# Reading mutations in a minibinder against a bacterial isomerase

The target is an isomerase from Betaproteobacteria.

Target sequence, possibly a single domain: MTSFHTRFDELAEWFETLTPASLQDIATVYAQTATFRDPFNDLRGVASVRQVYQHMFETLVEPRFVIKSKLIESASAFMTWRFLFTIRGKAYVIEGGTHFVLDEQGLIAIHRDYWDAAQELYEKIPVLGAVLRGLRRKLSIPNAQRGDEHS

Starting minibinder: SPRYPAAALDRAFEALMHTPEMIFFASQLLEIHSVLEDSSDEGERQAARDALERVKAAMEAKLRELIAQQ

This is the structural model for those sequences.
């Protein structure tokens, strides 16, 4: 009989050893009607969750999770983690946490990520600010040169 | 092409930061920056500059789409 602590340890191991092949077994991890929310997604269903992880492997080089801590209370846990990936041999890190709630079968029914995309990702991209500022200038109505003359 | 008042742009830029496409844009910008910082191959560097212009155009198109949805 698996305790909640043992089950969450098994889940942490699944995430830390995640590969594209692991996704074949995703229905042993997530409930069929699981909800999944992160800074970019708000989804329902194990098929949708599988697609999130498929896209991760298609987009990023050597993506992986390192589970830092687990706070477990019955069928609920909060896990903190580092998410690592590589661009041209250089390592990048996103730090965050996930709230998990299990169903009666020990499958994830609720998965909600908490991490700050601006602080953890966008601020680490040297060129992004310049691109965003350039696009804002390009798309803006010139406000000062003509509007100020009416005052 | 059209230009927009500040309020519409503020909402569109906020929406952009939460769109799934931003992961792709971010990863491309990291790759481009890495090439331009690290490579001495002019062919590779020119390809990265061309890729940067394509990413900027894609981000612009997404912003215009987000504004249109307001």
């Amino acid at each position: 009989m698996t305790s909640f602590h043992t089950r969450f340890d098994e889940l942490a191991e699944w995430f830390e050893t995640l590969t594209p092949a692991s996704l074949q077994d995703i229905a042993t991890v997530y409930a069929q009607t699981a909800t999944f929310r992160d800074p970019f997604n708000d989804l329902r269903g194990v098929a949708s969750v599988r697609q999130v992880y498929q896209h991760m492997f298609e987009t990023l080089v050597e993506p992986r999770f390192v589970i830092k801590s687990k706070l477990i209370e019955s069928a609920s846990a909060f896990m903190t983690w580092r998410f690592l990936f590589t661009i041209r041999g250089k390592a990048y890190v996103i730090e965050g946490g996930t709230h998990f709630v299990l169903d009666e079968q020990g499958l994830i029914a609720i998965h909600r990520d908490y991490w700050d995309a601006a602080q953890e990702l966008y601020e680490k991209i040297p060129v992004l600010g310049a691109v965003l500022r350039g696009l804002r200038r390009k798309l803006s109505i010139p406000n000062a040169q003509r509007g100020d003359e009416h005052s | 092409s059209p230009r927009y008042p500040a309020a519409a742009l503020d909402r569109a830029f906020e929406a952009l930061m939460h769109t799934p496409e931003m992961i792709f844009f971010a990863s491309q910008l990291l790759e481009i920056h890495s090439v331009l910082e690290d490579s001495s191959d002019e062919g590779e560097r020119q390809a990265a500059r061309d890729a940067l212009e394509r990413v900027k155009a894609a981000m612009e198109a997404k912003l215009r789409e987000l504004i249109a949805q307001q």

All structures and binding effects described here are computed predictions, and none has been measured.

## Round 1: V35D

What happens if Val35, in the binder's second helix, becomes an aspartate?

Prediction: Binding is expected to stay about the same, so the starting sequence remains the working design. Valine rests against target Arg88, and aspartate forms a salt bridge with it. However, binder Ser34 loses its hydrogen bond to that arginine and binder Glu44 its salt bridge, so the gain and the losses may cancel.

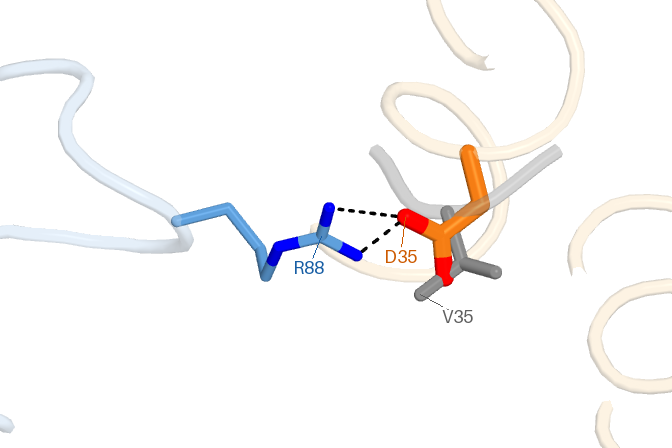
V35D beside target Arg88, with the old side chain in gray, the new one in orange and the target in blue. Here and below, any dashes link polar atoms that lie close in one sampled model; only those that persist from model to model count as bonds in the text.

## Round 2: D10Y

How does the binder respond to tyrosine in place of Asp10 in its first helix?

Prediction: Modelled binding hardly moves, and Asp10 stays. The aspartate forms a salt bridge with target Arg136, whereas tyrosine finds no lasting partner. That bridge may be worth little, as is common when water competes for both charges.

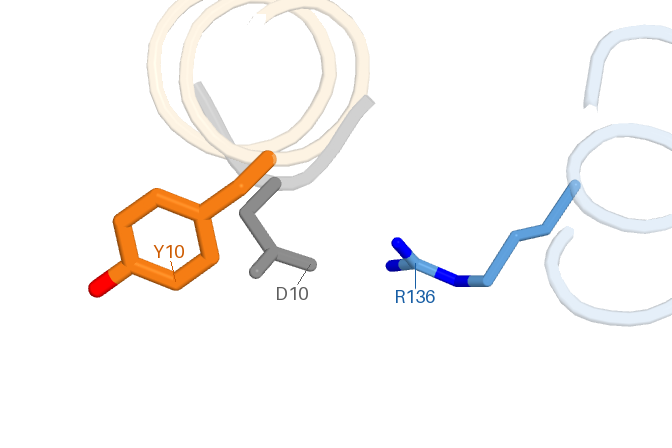
D10Y shown with target Arg136.

## Round 3: H33W and L52T

Suppose binder His33, in helix 2, becomes tryptophan while Leu52, in helix 3, becomes threonine. What follows?

Prediction: The pair is predicted to weaken binding greatly and is dropped. Beforehand, His33 lies against target Pro126 and Leu52 grazes target Val131. The variant cannot be placed reliably on the target, so its contacts are unknown. Tryptophan might crowd the interface, or threonine might unsettle the helix, but neither can be blamed alone.

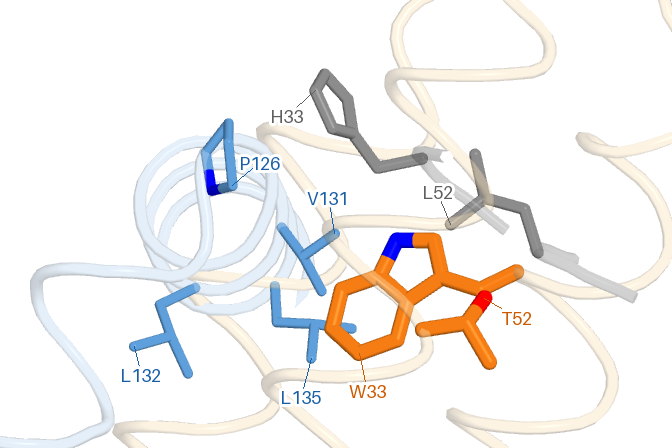
H33W and L52T laid onto the earlier design's pose, with target Pro126, Val131, Leu132 and Leu135.

## Round 4: R3H

What does histidine do in place of Arg3, in the binder's opening loop?

Prediction: It leaves computed binding essentially unchanged and is not kept. Arginine hydrogen-bonds to the backbone of target Lys138 and Ser140. Histidine retains the bond to Lys138 and lies along target Leu139 through Pro142, while binder Asp38 gains a salt bridge to target Lys90. The two arrangements appear comparable.

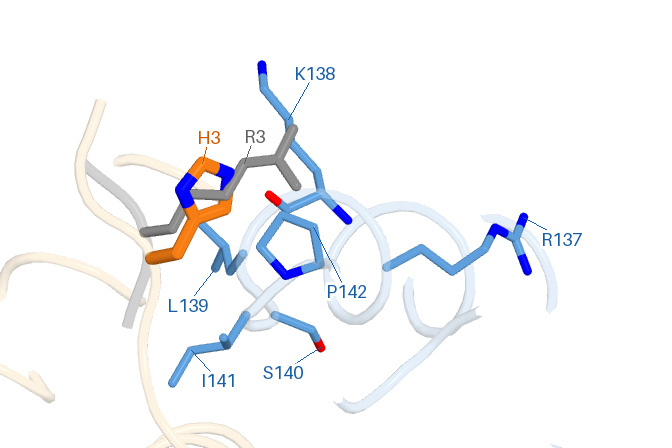
R3H alongside the target stretch from Arg137 to Pro142.

## Round 5: Y4V

Next door, what if binder Tyr4 trades its ring for a valine side chain?

Prediction: No real change in binding is expected, and the working design keeps tyrosine. Tyr4 leans on target Leu139 and makes backbone hydrogen bonds with Leu139 and Ile141. Valine preserves only the backbone bond to Leu139, which suggests that the ring contributes little.

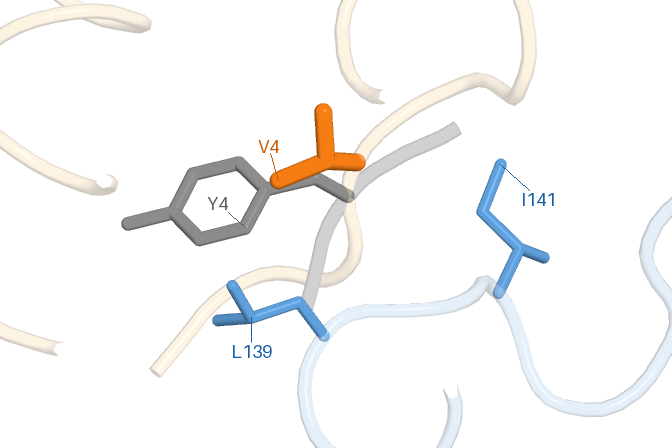
Y4V with target Leu139 and Ile141.

## Round 6: L52V and K56W

In binder helix 3, what comes of shortening Leu52 to valine and replacing Lys56 with tryptophan?

Prediction: Together they are predicted to leave binding much as it was, so neither is adopted. Valine gives up a faint contact with target Val131. Tryptophan keeps lysine's contact with Val131 and extends to target Gly134 and Leu135. The extra coverage either adds little or is offset by the other mutation.

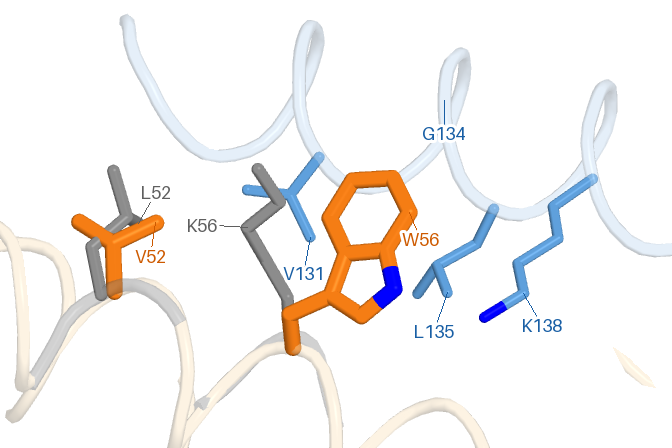
K56W and L52V near target Val131, Gly134, Leu135 and Lys138.

## Round 7: E60L

How does a nonpolar leucine compare with Glu60 in the binder's third helix?

Prediction: The two are about level in modelled binding, and glutamate stays. Leucine cannot form glutamate's salt bridge to target Lys138, but it still touches Lys138 and Leu139 and also reaches target Leu135. Hydrophobic contact may compensate for the missing charge pair.

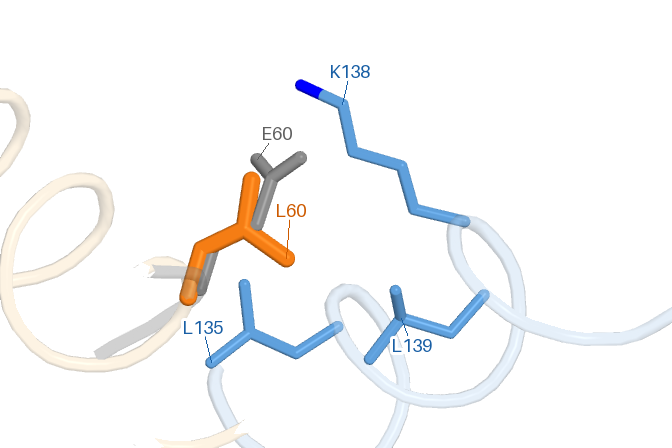
E60L with target Leu135, Lys138 and Leu139.

## Round 8: H18W and H33F

What if two binder histidines change together, loop residue His18 to tryptophan and His33 to phenylalanine?

Prediction: This combination is predicted to weaken binding, and both histidines stay. His18 only brushes target Pro39 and Phe40, while tryptophan settles against Pro39 and Tyr114. At position 33, contact shifts from target Pro126 to Val127.

Elsewhere, binder Met17 loses its backbone hydrogen bond to target Tyr122, and binder Ala26 and Val35 part from target Leu121 and Arg88, respectively. The larger rings may shift the binder, though their separate effects are unknown.

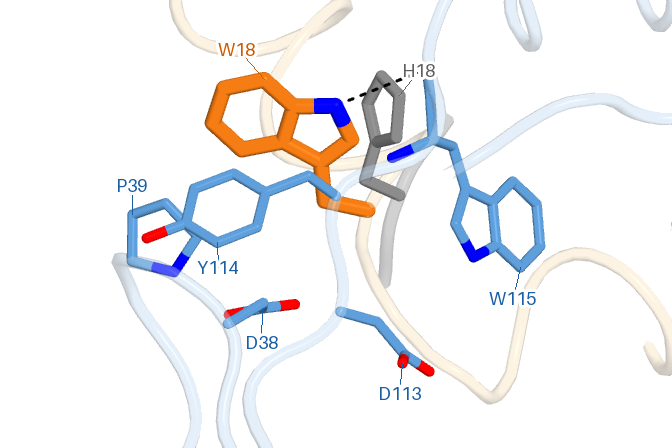
H18W with target Asp38, Pro39, Asp113, Tyr114 and Trp115, the old binder laid onto the new pose.

## Round 9: E31K

What is the effect of reversing a charge in binder helix 2, from Glu31 to lysine?

Prediction: Binding is computed to be roughly unaffected, and the mutation is set aside. Glutamate sits against target Arg88 without a salt bridge, and lysine only skims target Ile87 and Arg88. There seems to be little here to lose.

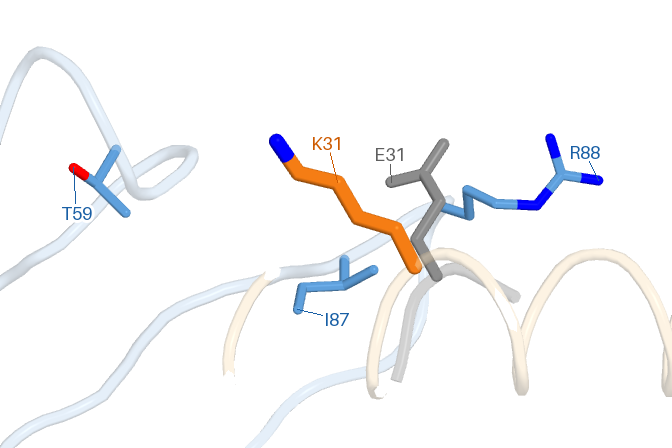
E31K near target Thr59, Ile87 and Arg88.

## Round 10: E60Q

Back at binder Glu60, what does its neutral counterpart, glutamine, do?

Prediction: Expected binding holds steady, so the working design is unchanged. A hydrogen bond replaces the salt bridge to target Lys138, and contact moves from target Leu139 to Leu135. Taken with E60L, this suggests that the position does not require a negative charge.

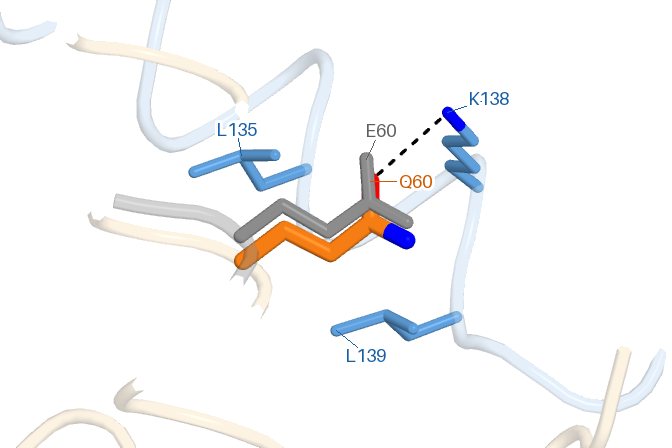
E60Q beside target Leu135, Lys138 and Leu139.

## Round 11: H33D

What happens when binder His33 alone changes, this time to aspartate?

Prediction: H33D is predicted to strengthen binding and enters the working design. Aspartate keeps histidine's contact with target Pro126, adds contact with Val127 and hydrogen-bonds to the Val127 backbone. Binder Leu52 now meets Val127 too, and binder Asp38 pairs with target Lys90.

Val127 lies at the start of a target helix, where backbone NH groups often lack partners. A short, negatively charged acceptor plausibly suits that spot, and neither tryptophan nor phenylalanine offers such a group.

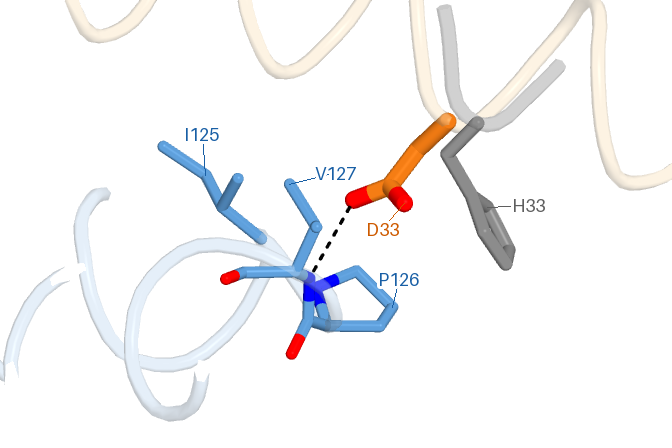
H33D with target Ile125, Pro126 and Val127.

## Round 12: I23K

With Asp33 in place, how does lysine fare at Ile23, early in binder helix 2?

Prediction: Weaker binding is predicted, so lysine is rejected. Both side chains touch target Phe40, but binder Met22 loses contact with Phe40 and binder Glu31 with target Ile87. Binder Asp33 also loses its hydrogen bond to target Val127. A long, charged side chain may disturb how the whole helix sits.

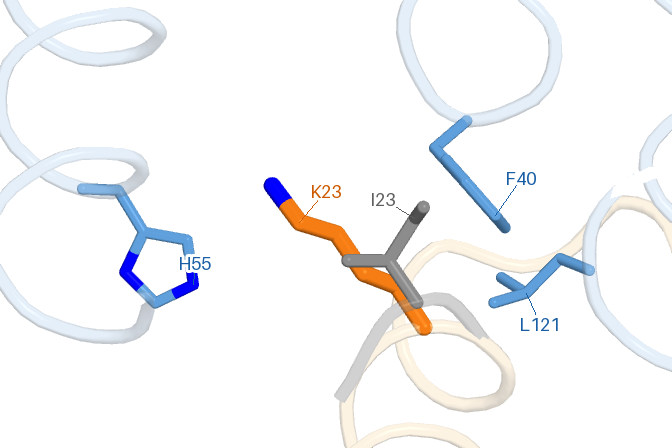
I23K among target Phe40, His55 and Leu121.

## Round 13: E31I

What if binder Glu31 becomes a branched, nonpolar isoleucine?

Prediction: The swap makes no appreciable difference to modelled binding and is left out. In the working design, glutamate touches target Ile87 and Arg88, whereas isoleucine touches only Ile87. Acidic, basic and nonpolar side chains all appear acceptable here.

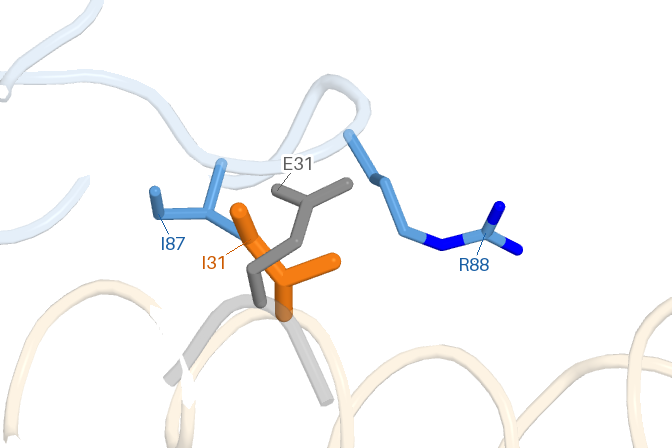
E31I next to target Ile87 and Arg88.

## Round 14: R3W

How does tryptophan compare with Arg3 in the binder's opening loop?

Prediction: Binding is expected to be similar, and arginine is retained. Tryptophan gives up the hydrogen bonds to the backbone of target Lys138 and Ser140 and lies against Ser140, Ile141 and Pro142. Its broad ring may make up for the lost polar contacts.

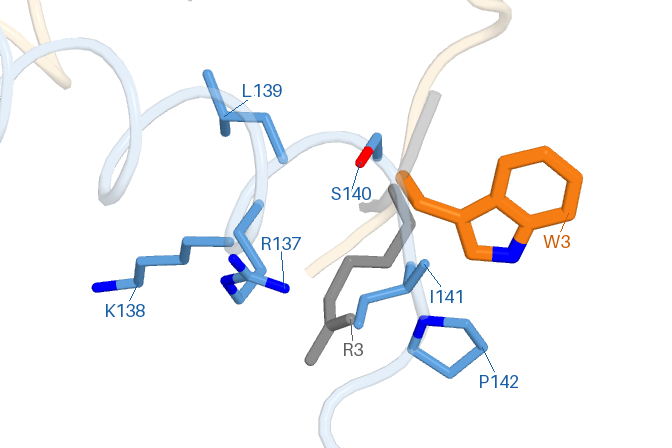
R3W along target residues Arg137 through Pro142.

## Round 15: I23A

What follows from trimming binder Ile23 to alanine?

Prediction: The smaller residue is predicted to strengthen binding, and it joins Asp33 in the working design. Alanine still touches target Phe40, while binder Met17 loses contact with target Leu132 and binder Met22 with Phe40. These contacts do not explain the gain. One possibility, consistent with the lysine result, is that a small side chain lets the helix sit more comfortably. Alanine also favors helix formation.

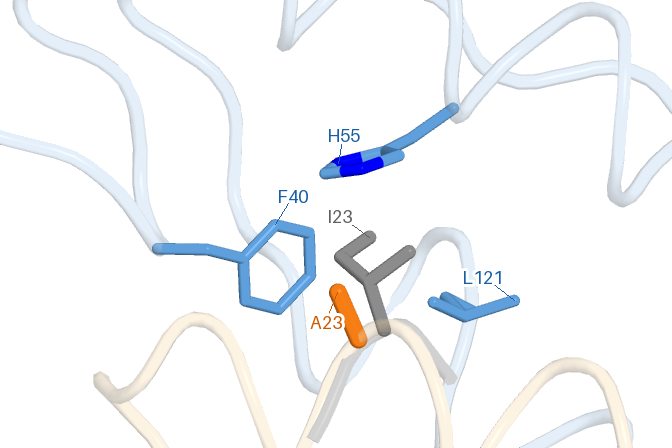
I23A with target Phe40, His55 and Leu121.

## Round 16: L30H

Midway along binder helix 2, what does histidine do in place of Leu30?

Prediction: It is predicted to weaken binding sharply, so leucine stays. Leu30 nestles among target Phe85, Ile87, Tyr92 and Ile125, while histidine reaches only the isoleucines. Hydrogen bonds from binder Met17 to target Tyr122 and from binder His18 to target Pro39 also disappear, although some nonpolar contacts form elsewhere. A polar ring probably fits this hydrophobic pocket poorly.

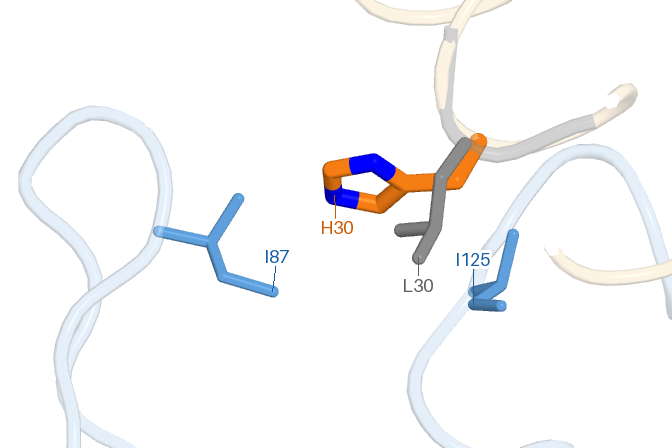
L30H with target Ile87 and Ile125, the old binder laid onto the new pose.

## Round 17: L16M and S27V

Suppose binder Leu16, in helix 1, becomes methionine and Ser27, in helix 2, becomes valine. What results?

Prediction: The two mutations are predicted to strengthen binding, and both are carried forward. Leu16 has no consistent target partner, and methionine just reaches target Leu132. Ser27 only grazes target Thr59 and Leu60, whereas valine rests against Leu60. That hydrophobic contact is a plausible contributor, but neither mutation is tested alone, so the credit belongs to the pair.

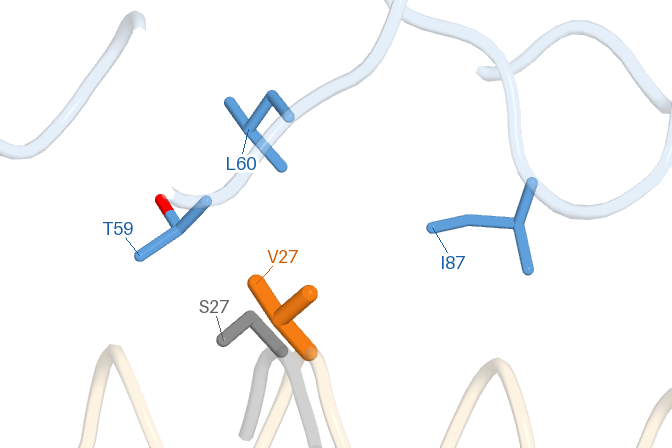
S27V near target Thr59, Leu60 and Ile87.

## Round 18: R3K

What if binder Arg3 becomes lysine, keeping its positive charge?

Prediction: Computed binding is about the same, and Arg3 remains. Lysine preserves the hydrogen bond to the target Lys138 backbone and the contacts with Leu139, Ser140 and Ile141, losing only the bond to Ser140. As with histidine and tryptophan, that bond appears dispensable.

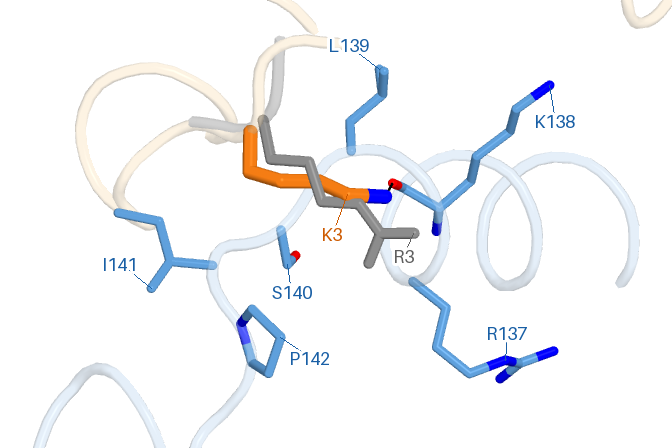
R3K beside the target segment from Arg137 to Pro142.

## Round 19: S39E

What does glutamate bring at Ser39, in the loop after binder helix 2?

Prediction: Its expected effect on binding is neutral, so it is not adopted. Serine scarcely reaches target Arg88. Glutamate forms a salt bridge with it, as does binder Asp38, but binder Glu44 loses its own. As with V35D, the arginine seems to exchange partners without a net benefit.

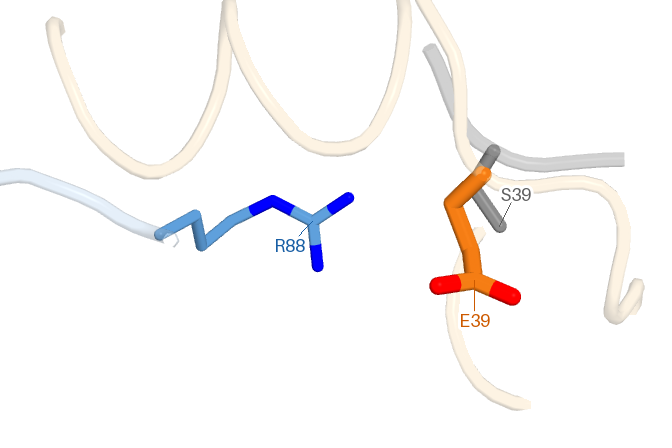
S39E shown with target Arg88.

## What does this target want from a binder?

The best design carries H33D, I23A, L16M and S27V. It is predicted to bind far more strongly than the start, and its interface is modelled with confidence.

Final sequence: SPRYPAAALDRAFEAMMHTPEMAFFAVQLLEIDSVLEDSSDEGERQAARDALERVKAAMEAKLRELIAQQ

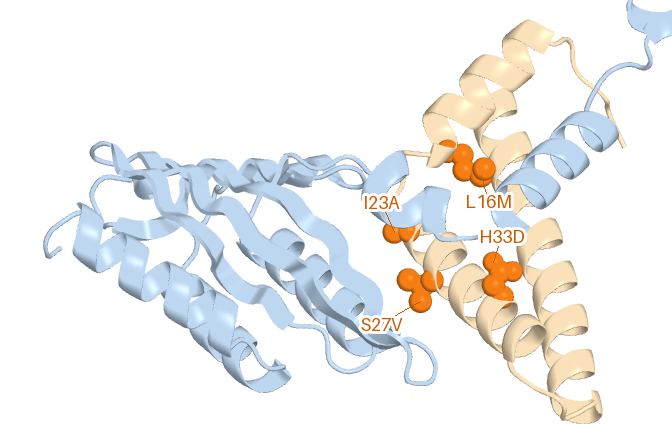
The final complex, with the target in pale blue, the binder in pale orange and side chains that differ from the start as orange spheres.

The predictions favor a close chemical match along binder helix 2. They prefer leucine at position 30, among target Phe85, Tyr92 and Ile125, and aspartate at position 33, where it can accept a hydrogen bond from the target Val127 backbone. They also favor a small alanine at position 23, facing target Phe40. Valine at position 27, against target Leu60, is favored in combination with binder Met16.

Hydrophobic contacts make up much of the remaining modelled interface. Binder Met17, Met22 and Ala26 gather around target Tyr122, while binder Leu9, Phe13, Met59 and Leu63 cover the target helix bearing Val131, Leu132, Leu135 and Leu139. These binder positions are never varied, so their individual importance is untested.

Binder positions 3, 4, 10, 31 and 60 tolerate the replacements tried, and new acids near target Arg88 bring no predicted gain. The predictions argue against histidine at position 30 and lysine at position 23. They also suggest caution with large aromatic residues at position 33, although that evidence comes only from paired mutations.